# Antibody swaps against a LAGLIDADG domain-containing protein

The target was a bacterial protein annotated as containing a LAGLIDADG homing endonuclease domain, and the sequence used may be just one domain of it. The binding site was mostly helical and rich in lysine and arginine, with aromatic and aliphatic side chains among them.

Target sequence: MQGNKTLVNAPEDKVFWVHDGPKLRNLVDLRDLLQGLKESMFKFHVSEAKNDFANWINDVLGEAELAKKLRKIKSKRYTFKALNNYLVDHFGV

Starting antibody Fv: VH: EVQLVQSGAEVKKPGESLKISCKGSGYNFTRHEIGWVRQMPGKGLEWMGVIYPNGSYIRYSPSFQGQVTISADKSISTAYLQWSSLKASDTAMYYCARYDDDKSPDDDILYMDVWGKGTTVTVSS VL: QSVLTQPPSASGTPGQRVTISCSGSSSNFRDYVVYWYQQLPGTAPKLFIYRNNKRASGVPDRFSGSKSGTSASLAISGLRSEDEADYYCAADSPRSDDTVFGTGTKVTVL

The two are predicted to dock like this:
Amino acid sequence: MQGNKTLVNAPEDKVFWVHDGPKLRNLVDLRDLLQGLKESMFKFHVSEAKNDFANWINDVLGEAELAKKLRKIKSKRYTFKALNNYLVDHFGV
Amino acid sequence: EVQLVQSGAEVKKPGESLKISCKGSGYNFTRHEIGWVRQMPGKGLEWMGVIYPNGSYIRYSPSFQGQVTISADKSISTAYLQWSSLKASDTAMYYCARYDDDKSPDDDILYMDVWGKGTTVTVSS
Amino acid sequence: QSVLTQPPSASGTPGQRVTISCSGSSSNFRDYVVYWYQQLPGTAPKLFIYRNNKRASGVPDRFSGSKSGTSASLAISGLRSEDEADYYCAADSPRSDDTVFGTGTKVTVL
């Protein structure tokens, strides 16, 4: 990485709608969500069969490397770690 | 050299509050989780919980949820473990430990690589 | 609340091989990565084995770790008096929010 990337916001019609929760525009919104996200809501989006956050990150935000890493993760703790490290390392936030 | 320096031994009475500290040095404090581990006299190691020290993520063991508060002050590279009202059963050694990852090609698995020397907490009437 | 089961004690004479098991009660033990700690009397735990079978820096090669899908093992070959300590397995996984410790094994050198 030669420098910090600019954080991409999802277009308004492609924001992520958390089940029974807020809408997310970017990766920082997702990181901010995870601390307070109930386990049942996290597991609604992340299970053995799917990772809705990873799909959105890949398809809308264009961060395929992060999405690939997150698909191997099933816990909030490790999801937060991977996301936070990625934001710090690539975006400086 | 990576070090965790823990605050000194504490002798307390039931009902008193307490905040013990764990200061990290020799590494980037905000890049590593700090975990807390209880060891009651003559007993094994018990995981209490973990903090990512920017204060953004805290996880408690179910056994300790609501019993203690984990916090950090990243400006002074210090993590804290805190009780609002101590019980005699809180008598134990308390360790802090830094997590690192093993940088596996497939995933980054966390492990406790550096431990503080522990803080002895004695709670008696 | 998961815990890893270890035998409470193990013993051997100098030069013998001692093996300590570590097993989970969960069907997902296969997904865990196992770590081993030595705790000498009156001291903090020290990392000996990480990622199932890799020795930490400075750990003698007579210590080895292994893991199958149902259990993990620490072996001490050529047992020495300085190996008398408590040994704990620990485990972590990208599928879990918590680090899990084993119940601990006291190794005695006879």

Residues were numbered sequentially along each chain, not by an antibody scheme. All structures and outcomes were computed, and none was measured in a lab.

## Around target Arg77

The first mutant carried heavy-chain Y99L in CDR-H3, where Tyr99 lay against target Arg77. The swap was flagged as probably looser in predicted binding than the starting design. Leu99 only grazed Arg77, and light-chain Pro94 lost its packing against target Tyr78. A flat aromatic ring probably supported the arginine better than a shorter, branched chain.

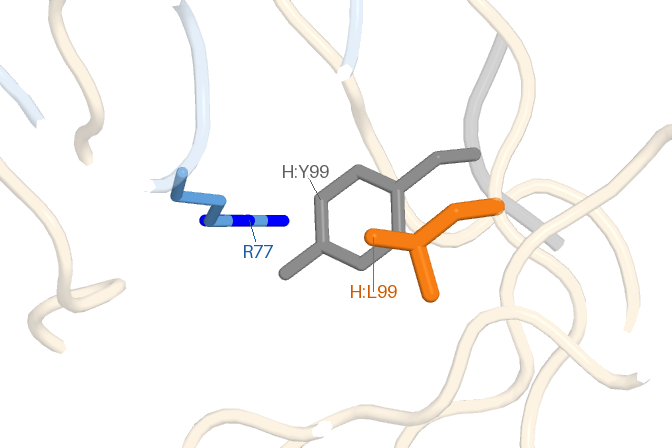
Heavy-chain Y99L beside target Arg77, with the old side chain gray, the new one orange and the target's residues blue. Only one of the repeated predictions is pictured each time, with dashes for its possible hydrogen bonds; the text counts only contacts that most of the models share.

Light-chain D97R reversed a charge in CDR-L3. Asp97 hydrogen-bonded to the backbone of target Lys76 and Arg77 and packed against Arg77, but sat near the like-charged target Glu39. Had the swap been adopted, the target was predicted to be held far more weakly. The mutant could not be placed reliably on the target, so its contacts were unknown. Arginine's side chain cannot accept hydrogen bonds as a carboxylate does, and its charge probably suited this basic patch poorly.

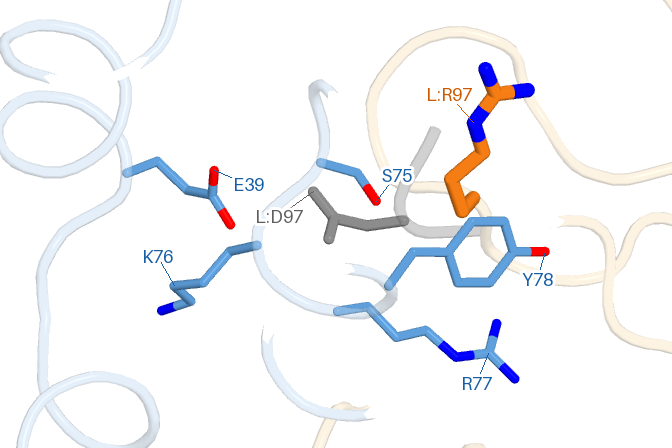
Light-chain D97R with target Glu39, Lys76 and Arg77.

## CDR-H2 and the helical face

Heavy-chain N54F replaced an asparagine that only brushed target Asn84. Under this swap, predicted binding was better, and the mutant became the best design so far. Phe54 packed against target Arg31, Asn84 and Val88. The ring probably covered nonpolar surface that the small, polar asparagine had left exposed.

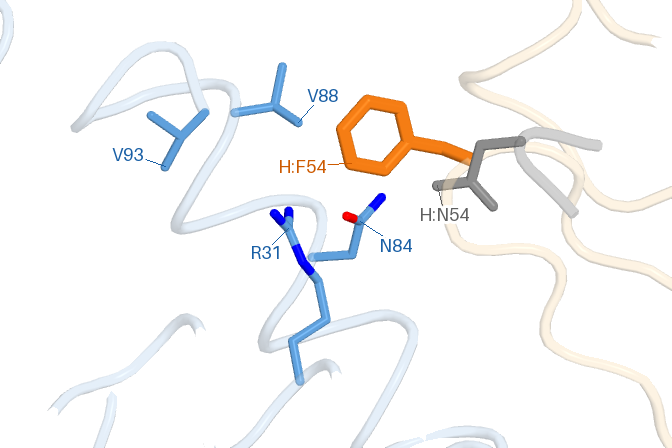
Heavy-chain N54F with target Arg31, Asn84, Val88 and Val93.

Heavy-chain Y57A removed a ring that rested on target Gln35, Lys76, Arg77 and Phe80, along with a hydrogen bond to the Arg77 backbone. In this mutant, modelled binding was greatly diminished. Ala57 kept only a marginal contact with Phe80, although heavy-chain Glu33 gained packing against Arg77. A methyl group was probably too small to fill the space.

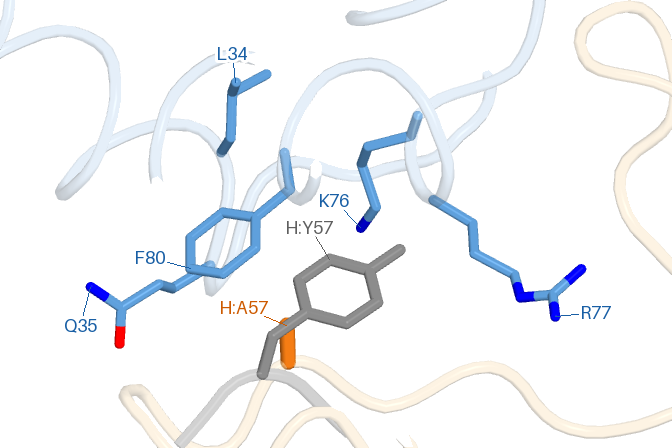
Heavy-chain Y57A with target Gln35, Lys76, Arg77 and Phe80.

## Along the helix from target Arg77 to Asp89

Heavy-chain I109L changed a CDR-H3 residue that scarcely reached target Tyr78. Introduced into this binder, it was a large setback for predicted binding. Leu109 packed against Tyr78, while light-chain Pro94 ceased to. The altered branching may have disturbed the fit around that ring, but the contacts did not explain the size of the loss.

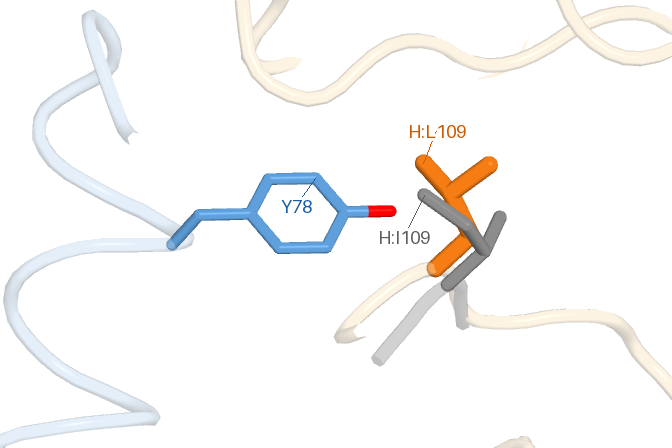
Heavy-chain I109L beside target Tyr78.

Heavy-chain V50I added a carbon to a valine that sat against target Arg77. The prediction flagged it as probably looser than the best design so far. Ile50 hardly met Arg77, which also lost its salt bridge to heavy-chain Glu33 and its packing with heavy-chain Tyr99. Light-chain Pro94 came away from target Tyr78 too. The extra bulk probably disrupted a closely fitted pocket.

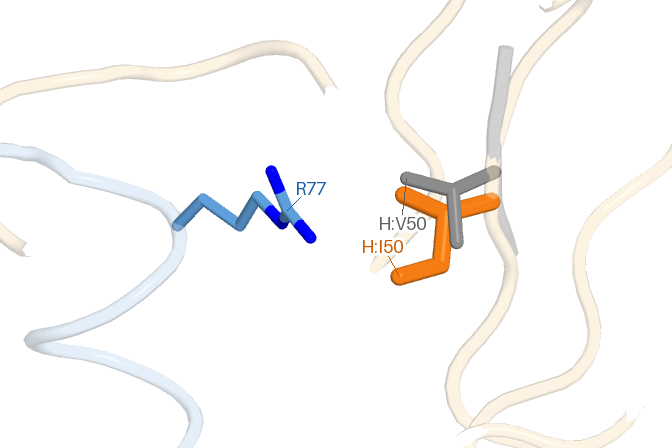
Heavy-chain V50I beside target Arg77.

Heavy-chain R31H replaced a CDR-H1 arginine that packed against target Val88 and formed a salt bridge with target Asp89. With this swap, the target was expected to be held more weakly. His31 kept the Val88 contact and made a backbone hydrogen bond to target Lys81, but the salt bridge was gone, as was the packing of heavy-chain Tyr57 against target Gln35. Shorter and mostly uncharged, histidine was probably a poor partner for Asp89.

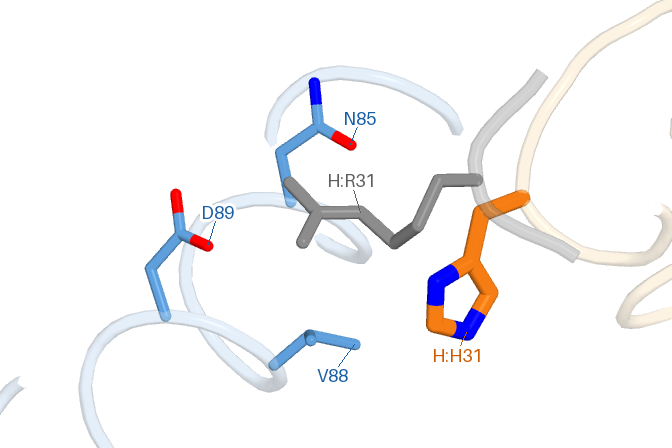
Heavy-chain R31H with target Asn85, Val88 and Asp89.

Heavy-chain Y57L exchanged the tyrosine spanning target Gln35, Lys76, Arg77 and Phe80 for leucine. Computed binding was essentially unaffected, and the swap was not kept. Leu57 still packed against Gln35 and Phe80. Nearby contacts shifted, with heavy-chain Arg31 replacing heavy-chain Tyr52 as a hydrogen-bond partner of target Asn85. Unlike alanine, leucine apparently filled enough of the space.

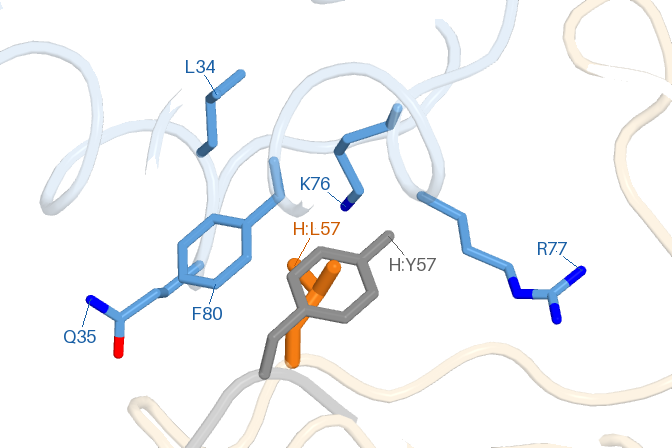
Heavy-chain Y57L with target Gln35, Lys76, Arg77 and Phe80.

Heavy-chain L110Y enlarged a CDR-H3 leucine that lay against target Tyr78 and Lys81 and hydrogen-bonded to Tyr78 through its backbone. The mutant's predicted binding was diminished. Tyr110 kept the packing but lost the hydrogen bond. Heavy-chain Glu33 gained contact with Lys81, while heavy-chain Tyr99 left target Arg77. The larger ring may have displaced the loop.

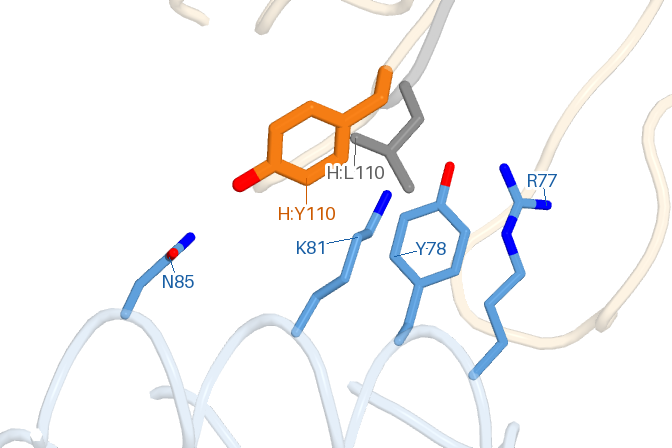
Heavy-chain L110Y with target Arg77, Tyr78, Lys81 and Asn85.

Heavy-chain Y57V put valine in place of the ring touching target Gln35, Lys76, Arg77 and Phe80. It was a neutral change for predicted binding, and Tyr57 stayed. Val57 retained Gln35 and Phe80, and among several gains and losses elsewhere, heavy-chain Arg59 formed a salt bridge with target Glu39. Together, the swaps at this position suggested that packing against Gln35 and Phe80 mattered more than the tyrosine's hydroxyl.

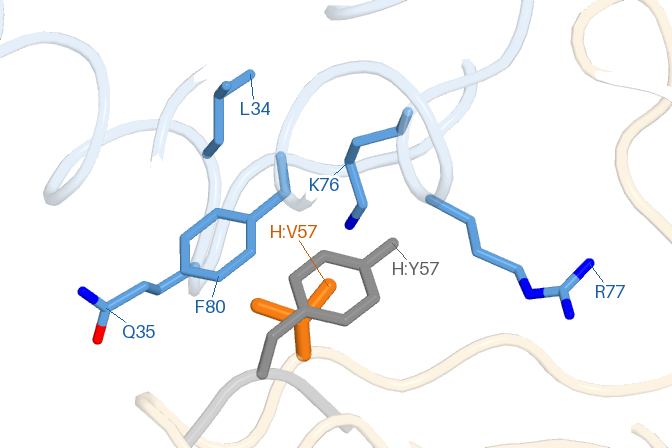
Heavy-chain Y57V with target Gln35, Lys76, Arg77 and Phe80.

Heavy-chain Y52N replaced a CDR-H2 tyrosine that packed against target Phe80, Lys81 and Asn84 and hydrogen-bonded to Asn84 and Asn85. It was flagged as probably far tighter in predicted binding, and this mutant, which also carried N54F, became the best design so far. Asn52 packed only against Phe80, but heavy-chain Ser56 gained a backbone hydrogen bond to target Gln35, and heavy-chain Tyr57 reached target Leu34. The smaller residue may have let the loop settle closer, though the contacts alone did not account for so large a gain.

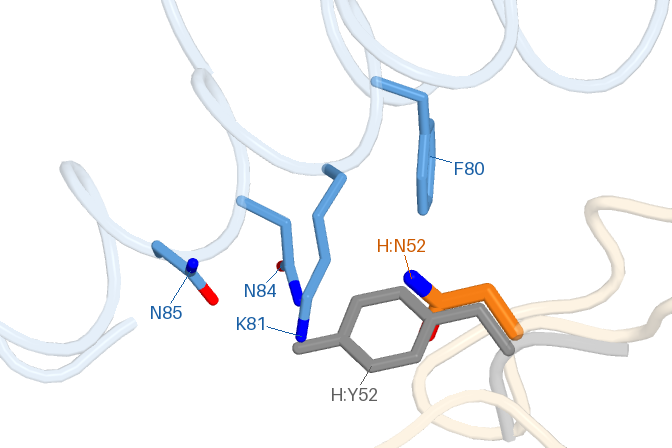
Heavy-chain Y52N with target Phe80, Lys81, Asn84 and Asn85.

Heavy-chain R31Q replaced the arginine that paired with target Asp89, touched Val88 and now made a backbone hydrogen bond to Lys81. Had it been adopted, the modelled hold on the target would have been weaker. Gln31 kept the backbone bond and hydrogen-bonded to target Asn84, but lost Asp89 and Val88. Heavy-chain Phe54 also shifted from target Asn84 and Val88 toward Gln35 and Phe80. As with histidine, the missing salt bridge was a likely cause.

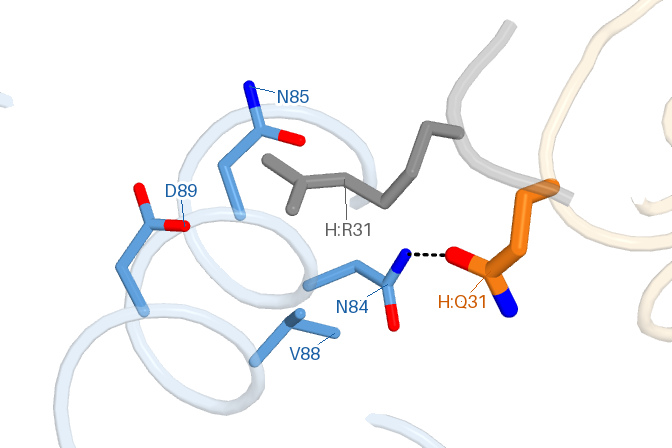
Heavy-chain R31Q with target Asn84, Asn85, Val88 and Asp89.

## The CDR-H2 and CDR-L3 flanks

Heavy-chain G55A added a methyl group where glycine had only skimmed target Gln35. Under this swap, predicted binding was about the same, and Gly55 stayed. Ala55 packed against Gln35, but heavy-chain Ser56 lost its backbone hydrogen bond to that residue. The gain and loss may have cancelled.

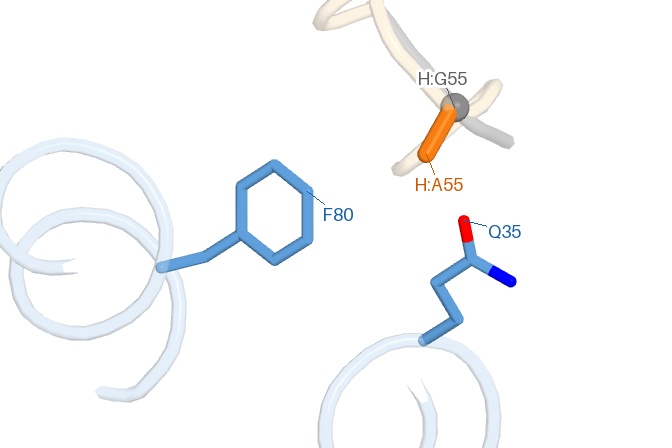
Heavy-chain G55A with target Gln35 and Phe80.

Light-chain P94L replaced a proline that rested on target Tyr78 and made backbone-to-backbone hydrogen bonds with target Lys74 and Ser75. The mutant's computed binding was preserved, and the swap was not carried forward. Leu94 kept that pairing and packed against target Lys72, Ile73 and Tyr78, though a further bond to Ser75 was lost. The shared backbone pairing probably mattered more than added bulk.

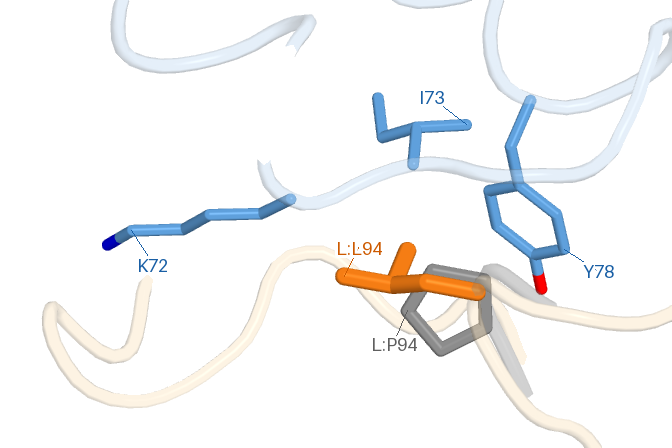
Light-chain P94L with target Lys72, Ile73 and Tyr78.

Heavy-chain F54L exchanged the ring lying against target Arg31, Asn84 and Val88 for an aliphatic chain. In this binder, it was a setback for predicted binding. Leu54 reached only Asn84, and the target Gln35 and Leu34 contacts gained with Y52N disappeared. Like the original asparagine, leucine probably lacked the breadth to span the patch.

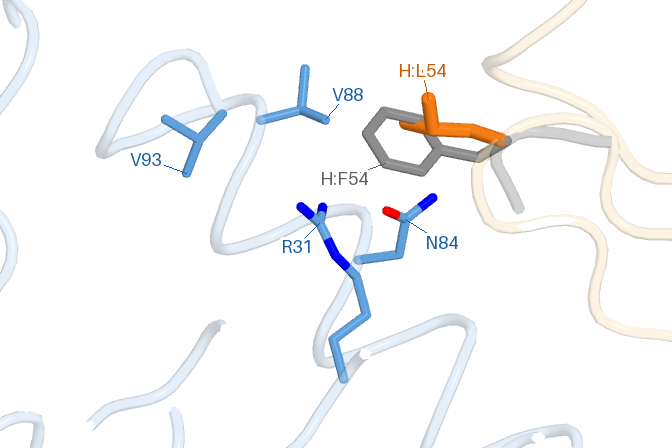
Heavy-chain F54L with target Arg31, Asn84, Val88 and Val93.

Light-chain R95N replaced an arginine that formed a salt bridge with target Glu48 and lay along target Lys74. The prediction flagged it as probably indistinguishable from the best design so far, and Arg95 stayed. Asn95 kept the Lys74 packing and hydrogen-bonded to its backbone, while light-chain Asp97 lost packing against target Arg77. Either the salt bridge contributed little or the new bond may have offset its loss.

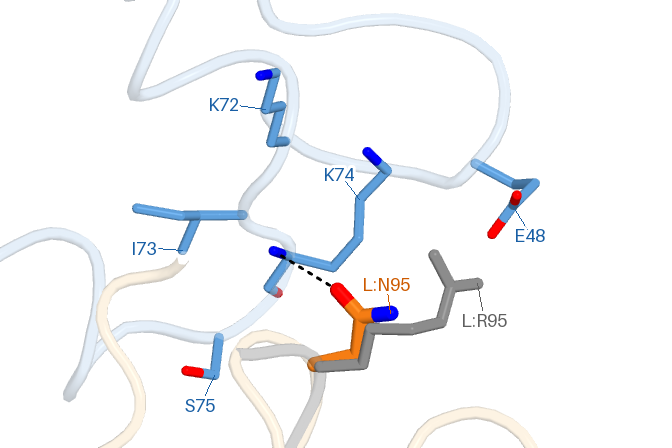
Light-chain R95N with target Glu48, Lys74 and their neighbours.

## The whole interface

The best design overall carried heavy-chain N54F and Y52N, and was predicted to bind far better than the starting Fv, with a confidently modelled interface.

Final sequence: VH: EVQLVQSGAEVKKPGESLKISCKGSGYNFTRHEIGWVRQMPGKGLEWMGVINPFGSYIRYSPSFQGQVTISADKSISTAYLQWSSLKASDTAMYYCARYDDDKSPDDDILYMDVWGKGTTVTVSS VL: QSVLTQPPSASGTPGQRVTISCSGSSSNFRDYVVYWYQQLPGTAPKLFIYRNNKRASGVPDRFSGSKSGTSASLAISGLRSEDEADYYCAADSPRSDDTVFGTGTKVTVL

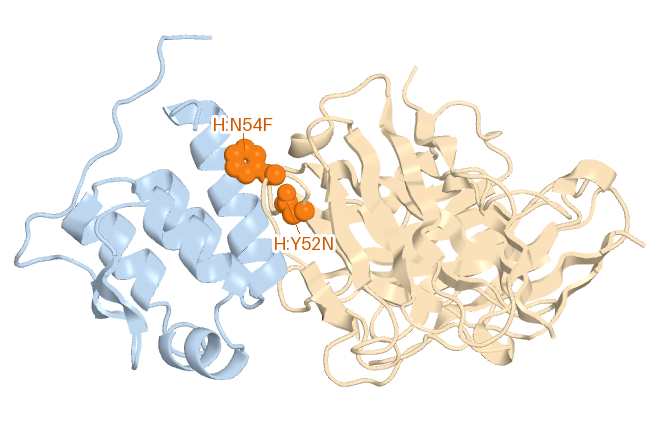
The final complex, with the target pale blue, the binder pale orange and the heavy-chain Y52N and N54F side chains as orange spheres.

The predictions favored a close fit around target Arg77 and Tyr78. Heavy-chain Glu33 and light-chain Asp92 and Asp97 supplied acidic groups, while heavy-chain Val50, Tyr99 and Leu110 supplied packing. Elsewhere on the heavy chain, they favored arginine at 31 opposite target Asp89, asparagine over tyrosine at 52, and a broad aromatic ring at 54. Position 57 appeared to need enough hydrophobic bulk to meet target Gln35 and Phe80. Heavy-chain 55 and light-chain 94 and 95 tolerated the swaps tried.

The predictions disfavored a positive charge at light-chain 97, alanine at heavy-chain 57, leucine at heavy-chain 54, 99 or 109, and added bulk at heavy-chain 50 or 110. A side chain's own contacts were an unreliable guide, and the fit of the surrounding loops appeared to matter as well.